# Fitting a minibinder to the aromatic face of a cold-shock domain

How do you cover exposed aromatic rings when they are surrounded by charges? The rings favor nonpolar company, while the lysines, arginine and acidic side chains around them need water or polar partners. That is the problem posed by this site on a cold-shock domain (CSD) protein from Alphaproteobacteria.

The target sequence: MSNTGKIKWFNPTKGYGFIDTGEEGKDLFLHVSALQESGIDQITEGESVEYEIGENRGKPTAVNIKKI

The starting binder, 89 residues long: MSLRERLRRIFRRLARRRGPKSFEEVKEAYIDIAYKFLGDSVGNWFKNNGDWFVAHAEDRKMSVDEAVDMFNDALVNMALIHGAYENVL

The predicted pose of the binder on its target:
């Protein structure tokens, strides 16, 4: 399933961030490894992305991320 | 001093007063601070997402102090995004 959202923030030092999915209280966790596996070197706050919802530790996370 | 740095110092002091000694205690401290000072929207966000921060701290083998810094940065970001910091300053 393919979804769109905006980078809420990303902390490259700590290796995590969140995608604003447009649903209140449902921001999606973004791990630096997902960016690396998607071939993305950098992202900025507010940037629009396409993504799929994966699972890690029983919780949803972003995978297969593409800049749009 | 910037607004971001003022908030960072205030929140860090509030969290350190609770004396957290584990990642779970750091999570609980920041959930409590969010509800008390930033309102239910930010509080609920940390309640819903706190486990990701604990898991991430474990994966990165953070110290408790490093985990505090991570949660603190997230709380400052949420405060600024929601404009919810009037009661803090």
């Amino acid at each position: 399933m393919s979804n769109t959202g905006k980078i809420k923030w990303f902390n490259p030092t700590k290796g995590y961030g969140f995608i604003d999915t447009g649903e209140e209280g449902k921001d999606l966790f973004l791990h630096v490894s997902a960016l690396q596996e998607s071939g993305i070197d950098q992202i900025t706050e507010g940037e629009s992305v396409e993504y799929e919802i994966g699972e890690n530790r029983g919780k949803p996370t972003a995978v297969n991320i593409k800049k749009i | 001093m910037s607004l971001r740095e003022r908030l960072r110092r205030i929140f860090r002091r509030l969290a350190r007063r609770r004396g957290p000694k584990s990642f779970e205690e750091v999570k609980e401290a920041y959930i409590d601070i969010a509800y008390k000072f930033l309102g239910d929207s930010v509080g609920n966000w940390f309640k819903n997402n706190g486990d990701w921060f604990v898991a991430h701290a474990e994966d990165r083998k953070m110290s408790v102090d490093e985990a505090v810094d991570m949660f603190n940065d997230a709380l400052v970001n949420m405060a600024l995004i929601h404009g919810a910091y009037e009661n803090v300053l």

The binder meets the target with its third and fourth helices. Each mutant is made from the working design, the best sequence so far, and compared with it. All structures and binding outcomes here are computed predictions, not laboratory measurements.

## What does W52M do?

W52M is expected to enhance affinity. On helix 3, the tryptophan lies against target F29, N56, K59, P60 and T61, of which methionine keeps only F29 and K59. Elsewhere, binder D51 gains a salt bridge to target K59, and binder H56 and D73 gain hydrogen bonds to target H31 and N11, respectively. A slimmer, flexible side chain may let its neighbors settle closer. W52M enters the working design.

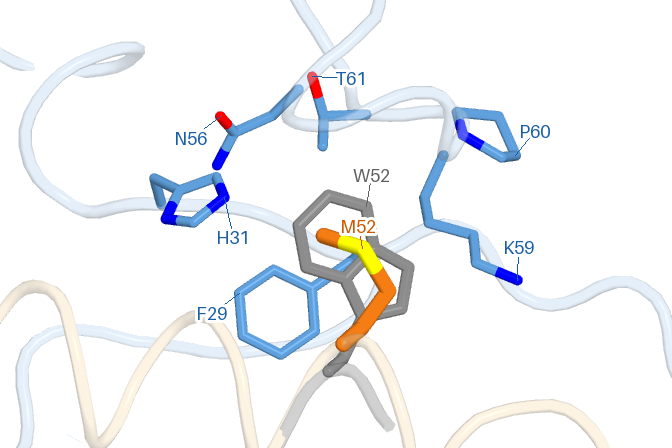
W52M, with the old side chain gray, the new one orange, and target residues including F29, N56 and K59 blue. The close-ups each come from a single predicted structure, whose polar contacts are dashed; the text goes by what most predictions agree on, which may be fewer bonds.

## What happens with R60E?

Predicted affinity stays about the same. This helix 3 arginine only grazes target T13, K14, G15 and V32. Glutamate makes a hydrogen bond to target H31 while binder H56 loses its own, which may be an even trade. R60 stays.

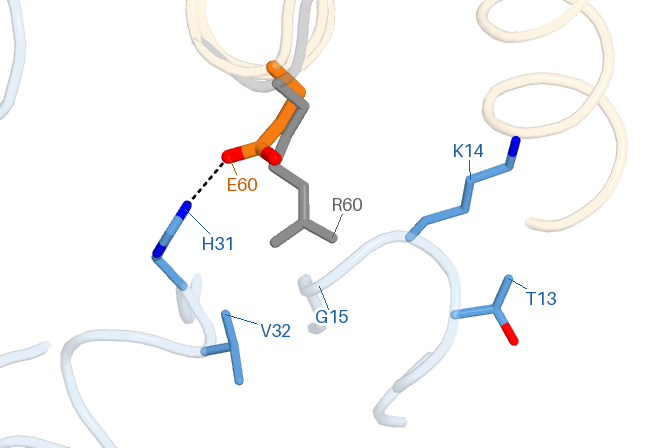
R60E beside target T13, K14 and H31.

## How does I81A fare?

I81A is expected to reduce affinity sharply. On helix 4, isoleucine rests against target K8 and W9. The mutant cannot be placed reliably on the target, so its contacts are unknown, but this working design seems to depend on that nonpolar cover.

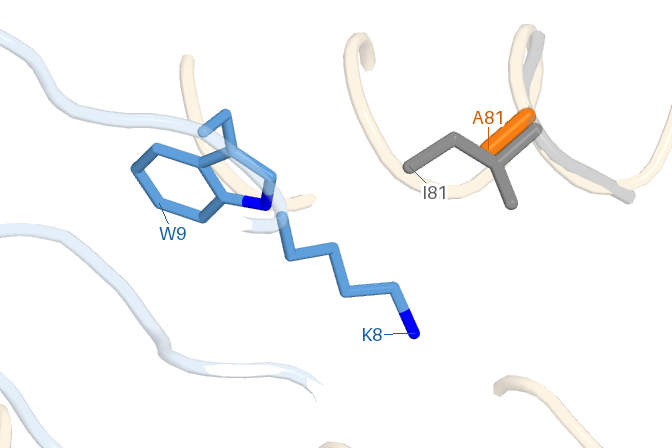
I81A near target K8 and W9.

## What does A55I change?

This replacement is expected to enhance affinity. Alanine on helix 3 touches target R57, and isoleucine reaches target K59 as well. Both target residues carry their charges on long hydrocarbon stems, which a larger nonpolar side chain plausibly covers better. A55I is carried forward.

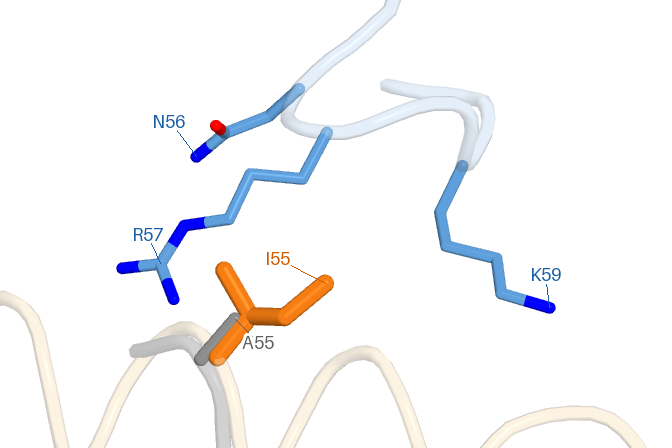
A55I with target N56, R57 and K59.

## What about D51A?

Little change in affinity is expected. The helix 3 aspartate forms a salt bridge with target K59, which alanine hardly reaches. Pairing these charges may gain little over leaving them in water. The working design keeps D51.

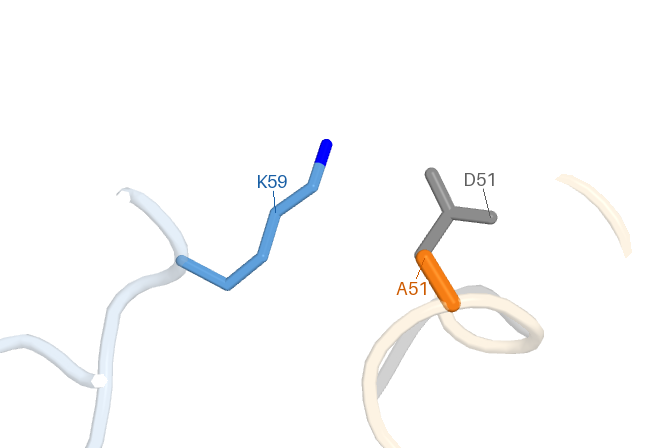
D51A next to target K59.

## What does I81V do?

I81V is expected to reduce affinity. Valine is just one carbon smaller than isoleucine, yet it loses target W9 and only brushes K8. Binder A74 also loses contact with that tryptophan. Side-chain reach appears to matter in this setting, and I81 stays.

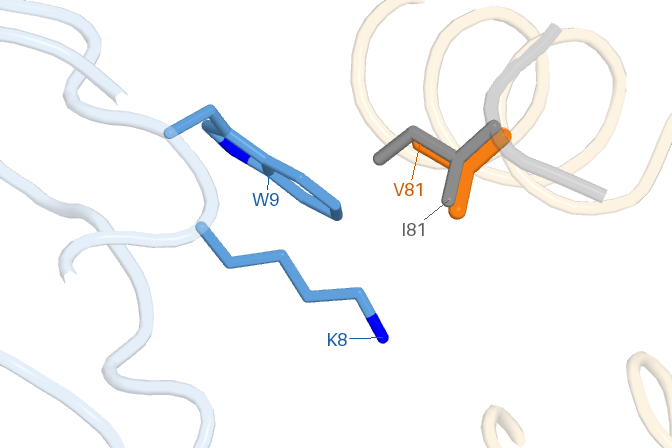
I81V beside target K8 and W9.

## How do E58D, R60I and D69F fare together?

The combination is expected to reduce affinity greatly. On helix 3, D58 preserves the salt bridge to target R57, but I60 loses the hydrogen bond that arginine now makes to the target K14 backbone. On helix 4, D69 skims that same lysine, while F69 finds no lasting partner. Binder M78 gains contact with target K8. No single replacement can be blamed, and none is kept.

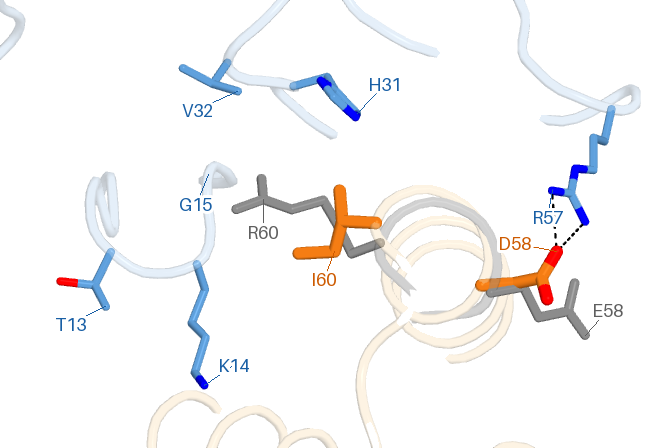
R60I and E58D with target residues including K14, H31 and R57.

## What happens with D73T?

A large reduction in affinity is expected, so D73 stays. Aspartate and threonine at this helix 4 position both make only glancing contact with target N11. Elsewhere, binder A74 loses target W9 and binder M78 gains target K8. Threonine's branching suits helices poorly and might shift this one, but the direct contacts do not explain so large an effect.

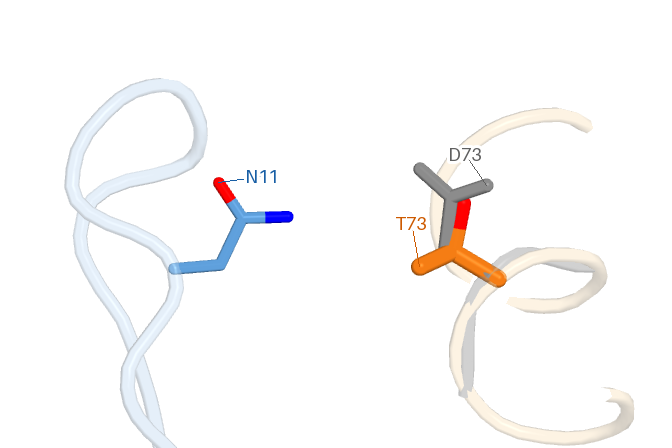
D73T near target N11.

## What do S41R, W45F and F53M do together?

These helix 3 replacements are expected to enhance affinity. Where serine scarcely reaches target E24, the longer, positive R41 forms a salt bridge. F45 retains the tryptophan's aromatic contacts with target W9 and F18, and touches D27 without the former hydrogen bond. M53 keeps target F18 but gives up Y16.

Nearby, binder M52 gains target N56, binder M78 gains target K8, and binder R60 bonds to the target T13 backbone, while binder D59 loses a hydrogen bond to target N56. The new charge pair and the smaller side chains may both help, but their shares cannot be separated. All three replacements join the working design.

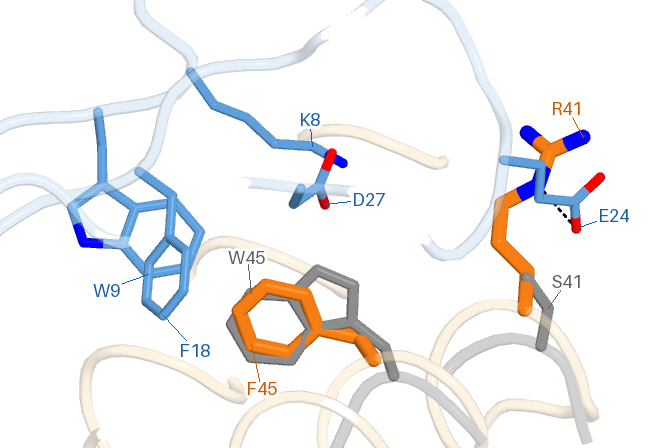
W45F and S41R with target W9, F18, E24 and D27.

## What comes of R60E, M78E and I81A?

Affinity is expected to hold roughly steady. E60 loses the arginine's hydrogen bonds to the target T13 and K14 backbone, and A81 largely withdraws from target K8 and W9. On helix 4, E78 swaps methionine's nonpolar contacts for a salt bridge to target K8 and a hydrogen bond to W9, though it approaches the negative target D27. Binder M53 gains target Y16.

I81A was very costly alone in an earlier working design, so E78 or the intervening replacements may compensate. This mutant is not adopted.

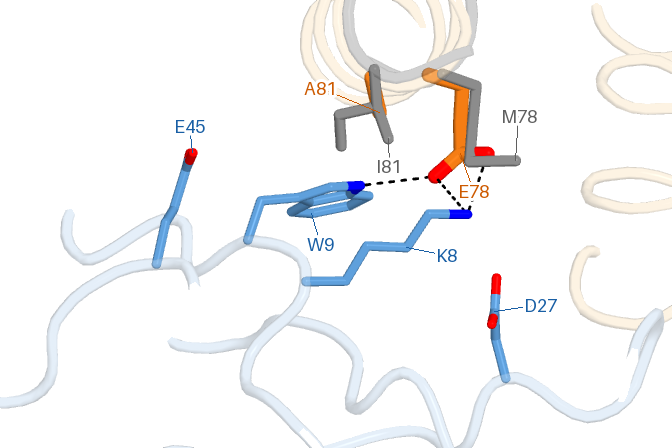
M78E and I81A near target K8, W9 and D27.

## What does M78E do alone?

No clear change in affinity is predicted. Glutamate again makes polar bonds to target K8 and W9 in place of methionine's packing, perhaps offset by repulsion from target D27. Binder M53 gains target Y16, but binder D51 loses packing against target K59, and binder R60 and H82 lose hydrogen bonds to target T13 and K8, respectively. M78 remains.

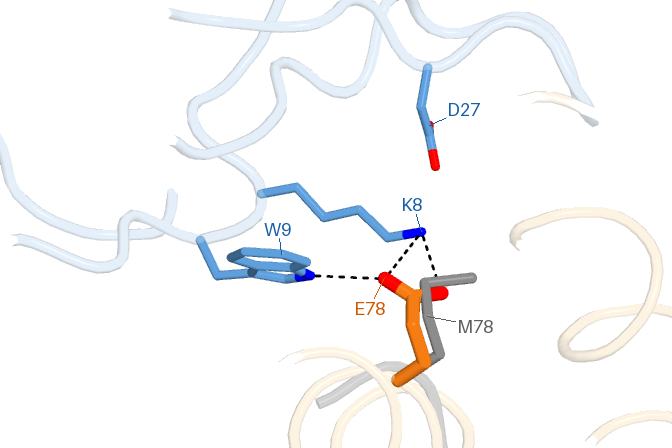
M78E among target K8, W9 and D27.

## How does I55A fare?

Returning to alanine is expected to reduce affinity. Both side chains touch target R57, so the contacts alone do not explain the difference. The result agrees with A55I, suggesting that nonpolar bulk helps here, and I55 stays.

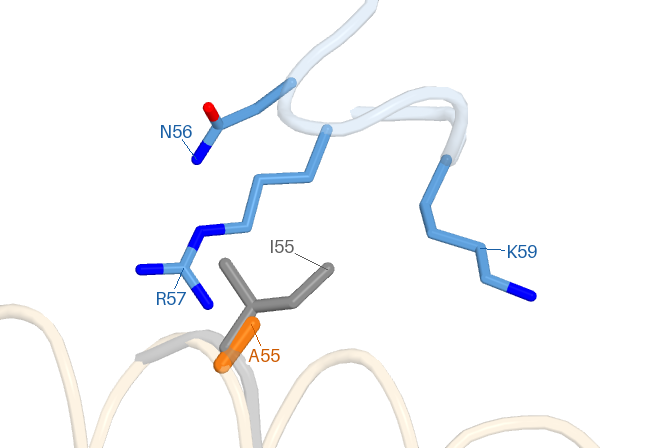
I55A beside target N56, R57 and K59.

## What about I55K, R60V and N77Y?

Together they are expected to reduce affinity steeply, and no dependable bound structure emerges. In the working design, I55 touches target R57, R60 bonds to the target T13 and K14 backbone, and N77 on helix 4 lies against target W9. Lysine could repel the target arginine, valine's side chain cannot hydrogen bond, and tyrosine could crowd the tryptophan. All three are dropped.

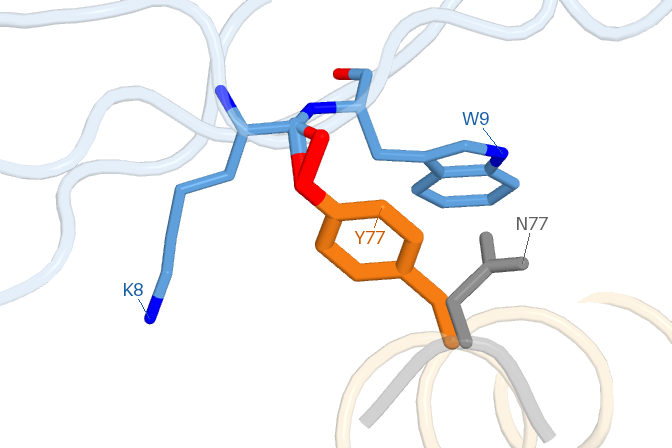
The N77Y replacement of this mutant, with target K8 and W9.

## What does N77Y do alone?

N77Y is expected to reduce affinity sharply, so it could account for the previous result. Tyrosine keeps the asparagine's contact with target W9 and adds K8. However, binder F45 and A74 lose target W9, and binder M70 loses target K14. Binder N49 gains bonds to the target D27 and F29 backbone, and binder M53 gains target F29. The bulky ring seems to push the interface into a poorer arrangement. N77 stays.

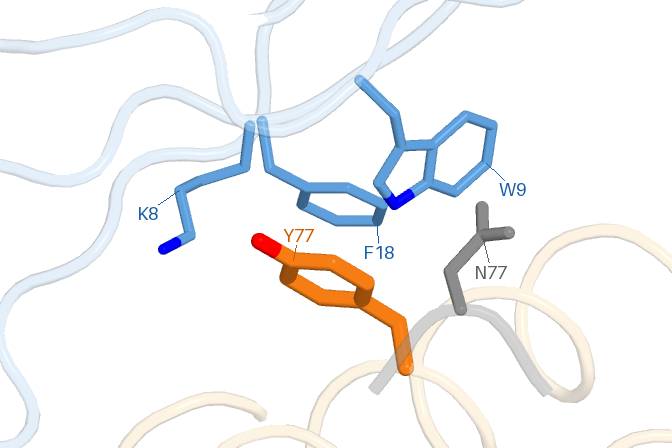
N77Y with target K8, W9 and F18.

## What does E66D change?

Expected affinity is essentially unchanged. Both acids make only marginal contact with target K14 from helix 4, so shortening the side chain probably disturbs little. E66 is retained.

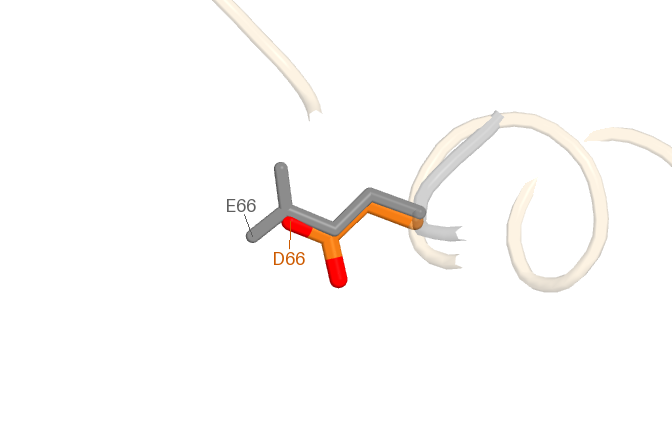
E66D, with no target residue close enough to be drawn.

## How do H56D, E58W and A74Y fare together?

This set is expected to reduce affinity greatly. On helix 3, H56 bonds to the target K14 backbone and lies against target Y16 and F29, whereas aspartate merely grazes Y16. W58 gives up the salt bridge to target R57. On helix 4, A74 touches target W9, but the much larger tyrosine meets Y16 instead.

Binder F45, R60 and M70 also lose their links to target W9, T13 and K14, respectively. Lost ring contacts and crowding are both plausible causes, and the set is discarded.

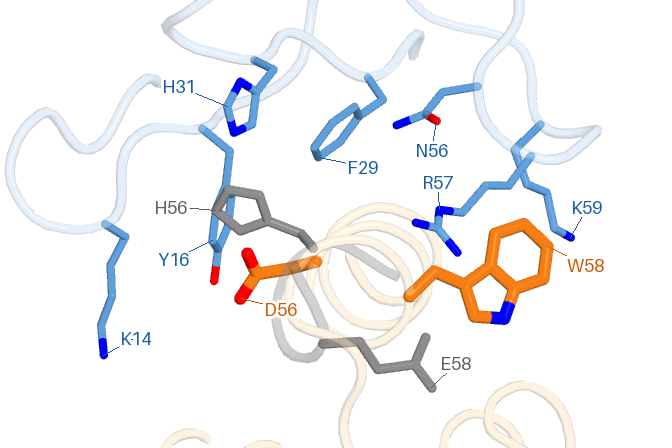
H56D and E58W with target residues including K14, Y16, F29 and R57.

## What does R60E do in this working design?

Predicted affinity again hardly moves. This time arginine has hydrogen bonds to the target T13 and K14 backbone to lose, and glutamate only skims target H31. Water may readily replace those loop contacts. R60 remains.

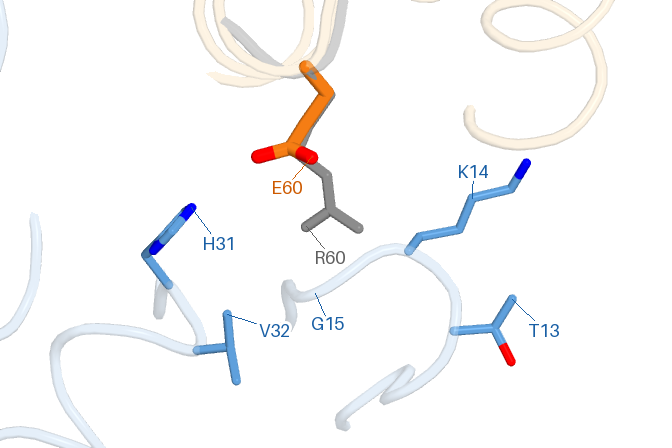
R60E near target T13, K14 and H31.

## What does E58W do alone?

E58W is expected to leave affinity about level, and is not kept. The salt bridge to target R57 disappears, and tryptophan finds no stable contact. Binder D59 also pairs with that arginine, which may cushion the loss. The earlier triple mutant therefore probably suffers from H56D, A74Y or the combination.

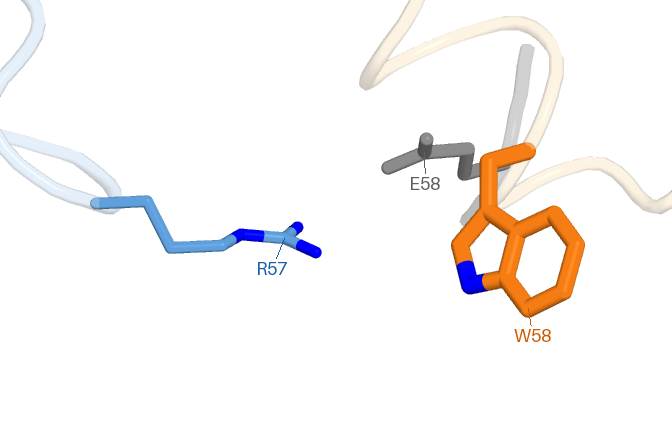
E58W beside target R57.

## What happens with N49S?

Affinity is predicted to be similar. Asparagine and serine on helix 3 both touch target F18, so either small polar side chain seems to serve. N49 stays.

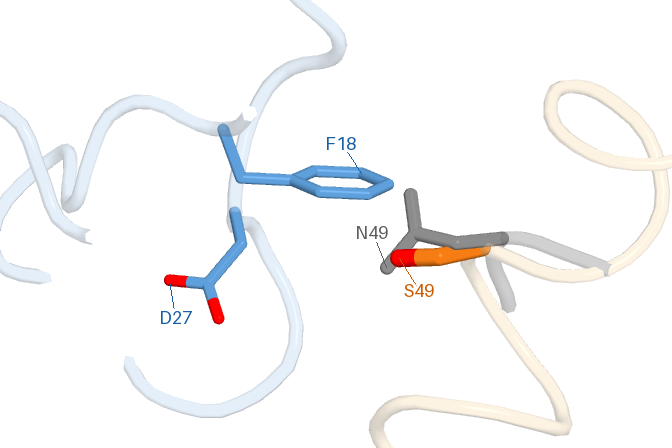
N49S with target F18 and D27.

## The design with S41R, W45F, W52M, F53M and A55I

The best design overall carries these five replacements, all on helix 3. Together they are expected to enhance affinity greatly over the start, and the interface is modelled with confidence.

Its sequence: MSLRERLRRIFRRLARRRGPKSFEEVKEAYIDIAYKFLGDRVGNFFKNNGDMMVIHAEDRKMSVDEAVDMFNDALVNMALIHGAYENVL

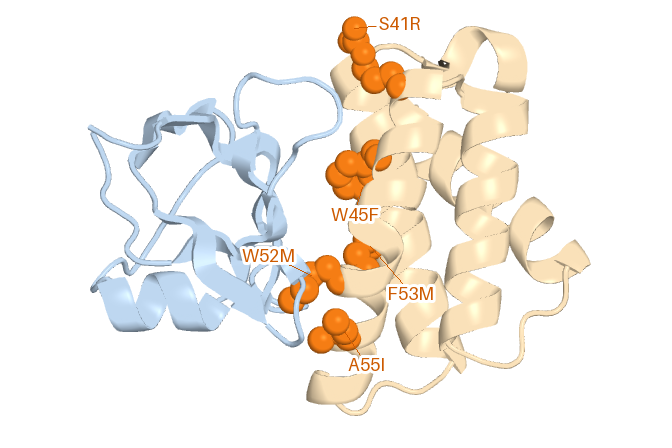
The final complex, with the target pale blue, the binder pale orange and the side chains that differ from the start as orange spheres.

## What does this target want from a binder?

The predictions favor closely fitted cover for the target's aromatic rings. Binder F45, A74, N77, M78 and I81 surround target W9, while binder F45, M52, M53, H56 and M70 cover target Y16, F18 and F29. Size appears to matter in both directions: methionine is preferred to tryptophan at binder position 52, asparagine to tyrosine at 77, and isoleucine to smaller side chains at 55 and 81.

Around the edge, the favored design pairs binder R41 with target E24, although that benefit is seen only alongside F45 and M53. Individual polar contacts from binder positions 51, 58 and 60 look dispensable, and position 78 accepts glutamate as well as methionine.

The predictions argue against tyrosine at binder position 77, threonine in place of D73, and shrinking I81 on its own. They also disfavor E58D, R60I and D69F as a set, and likewise H56D, E58W and A74Y.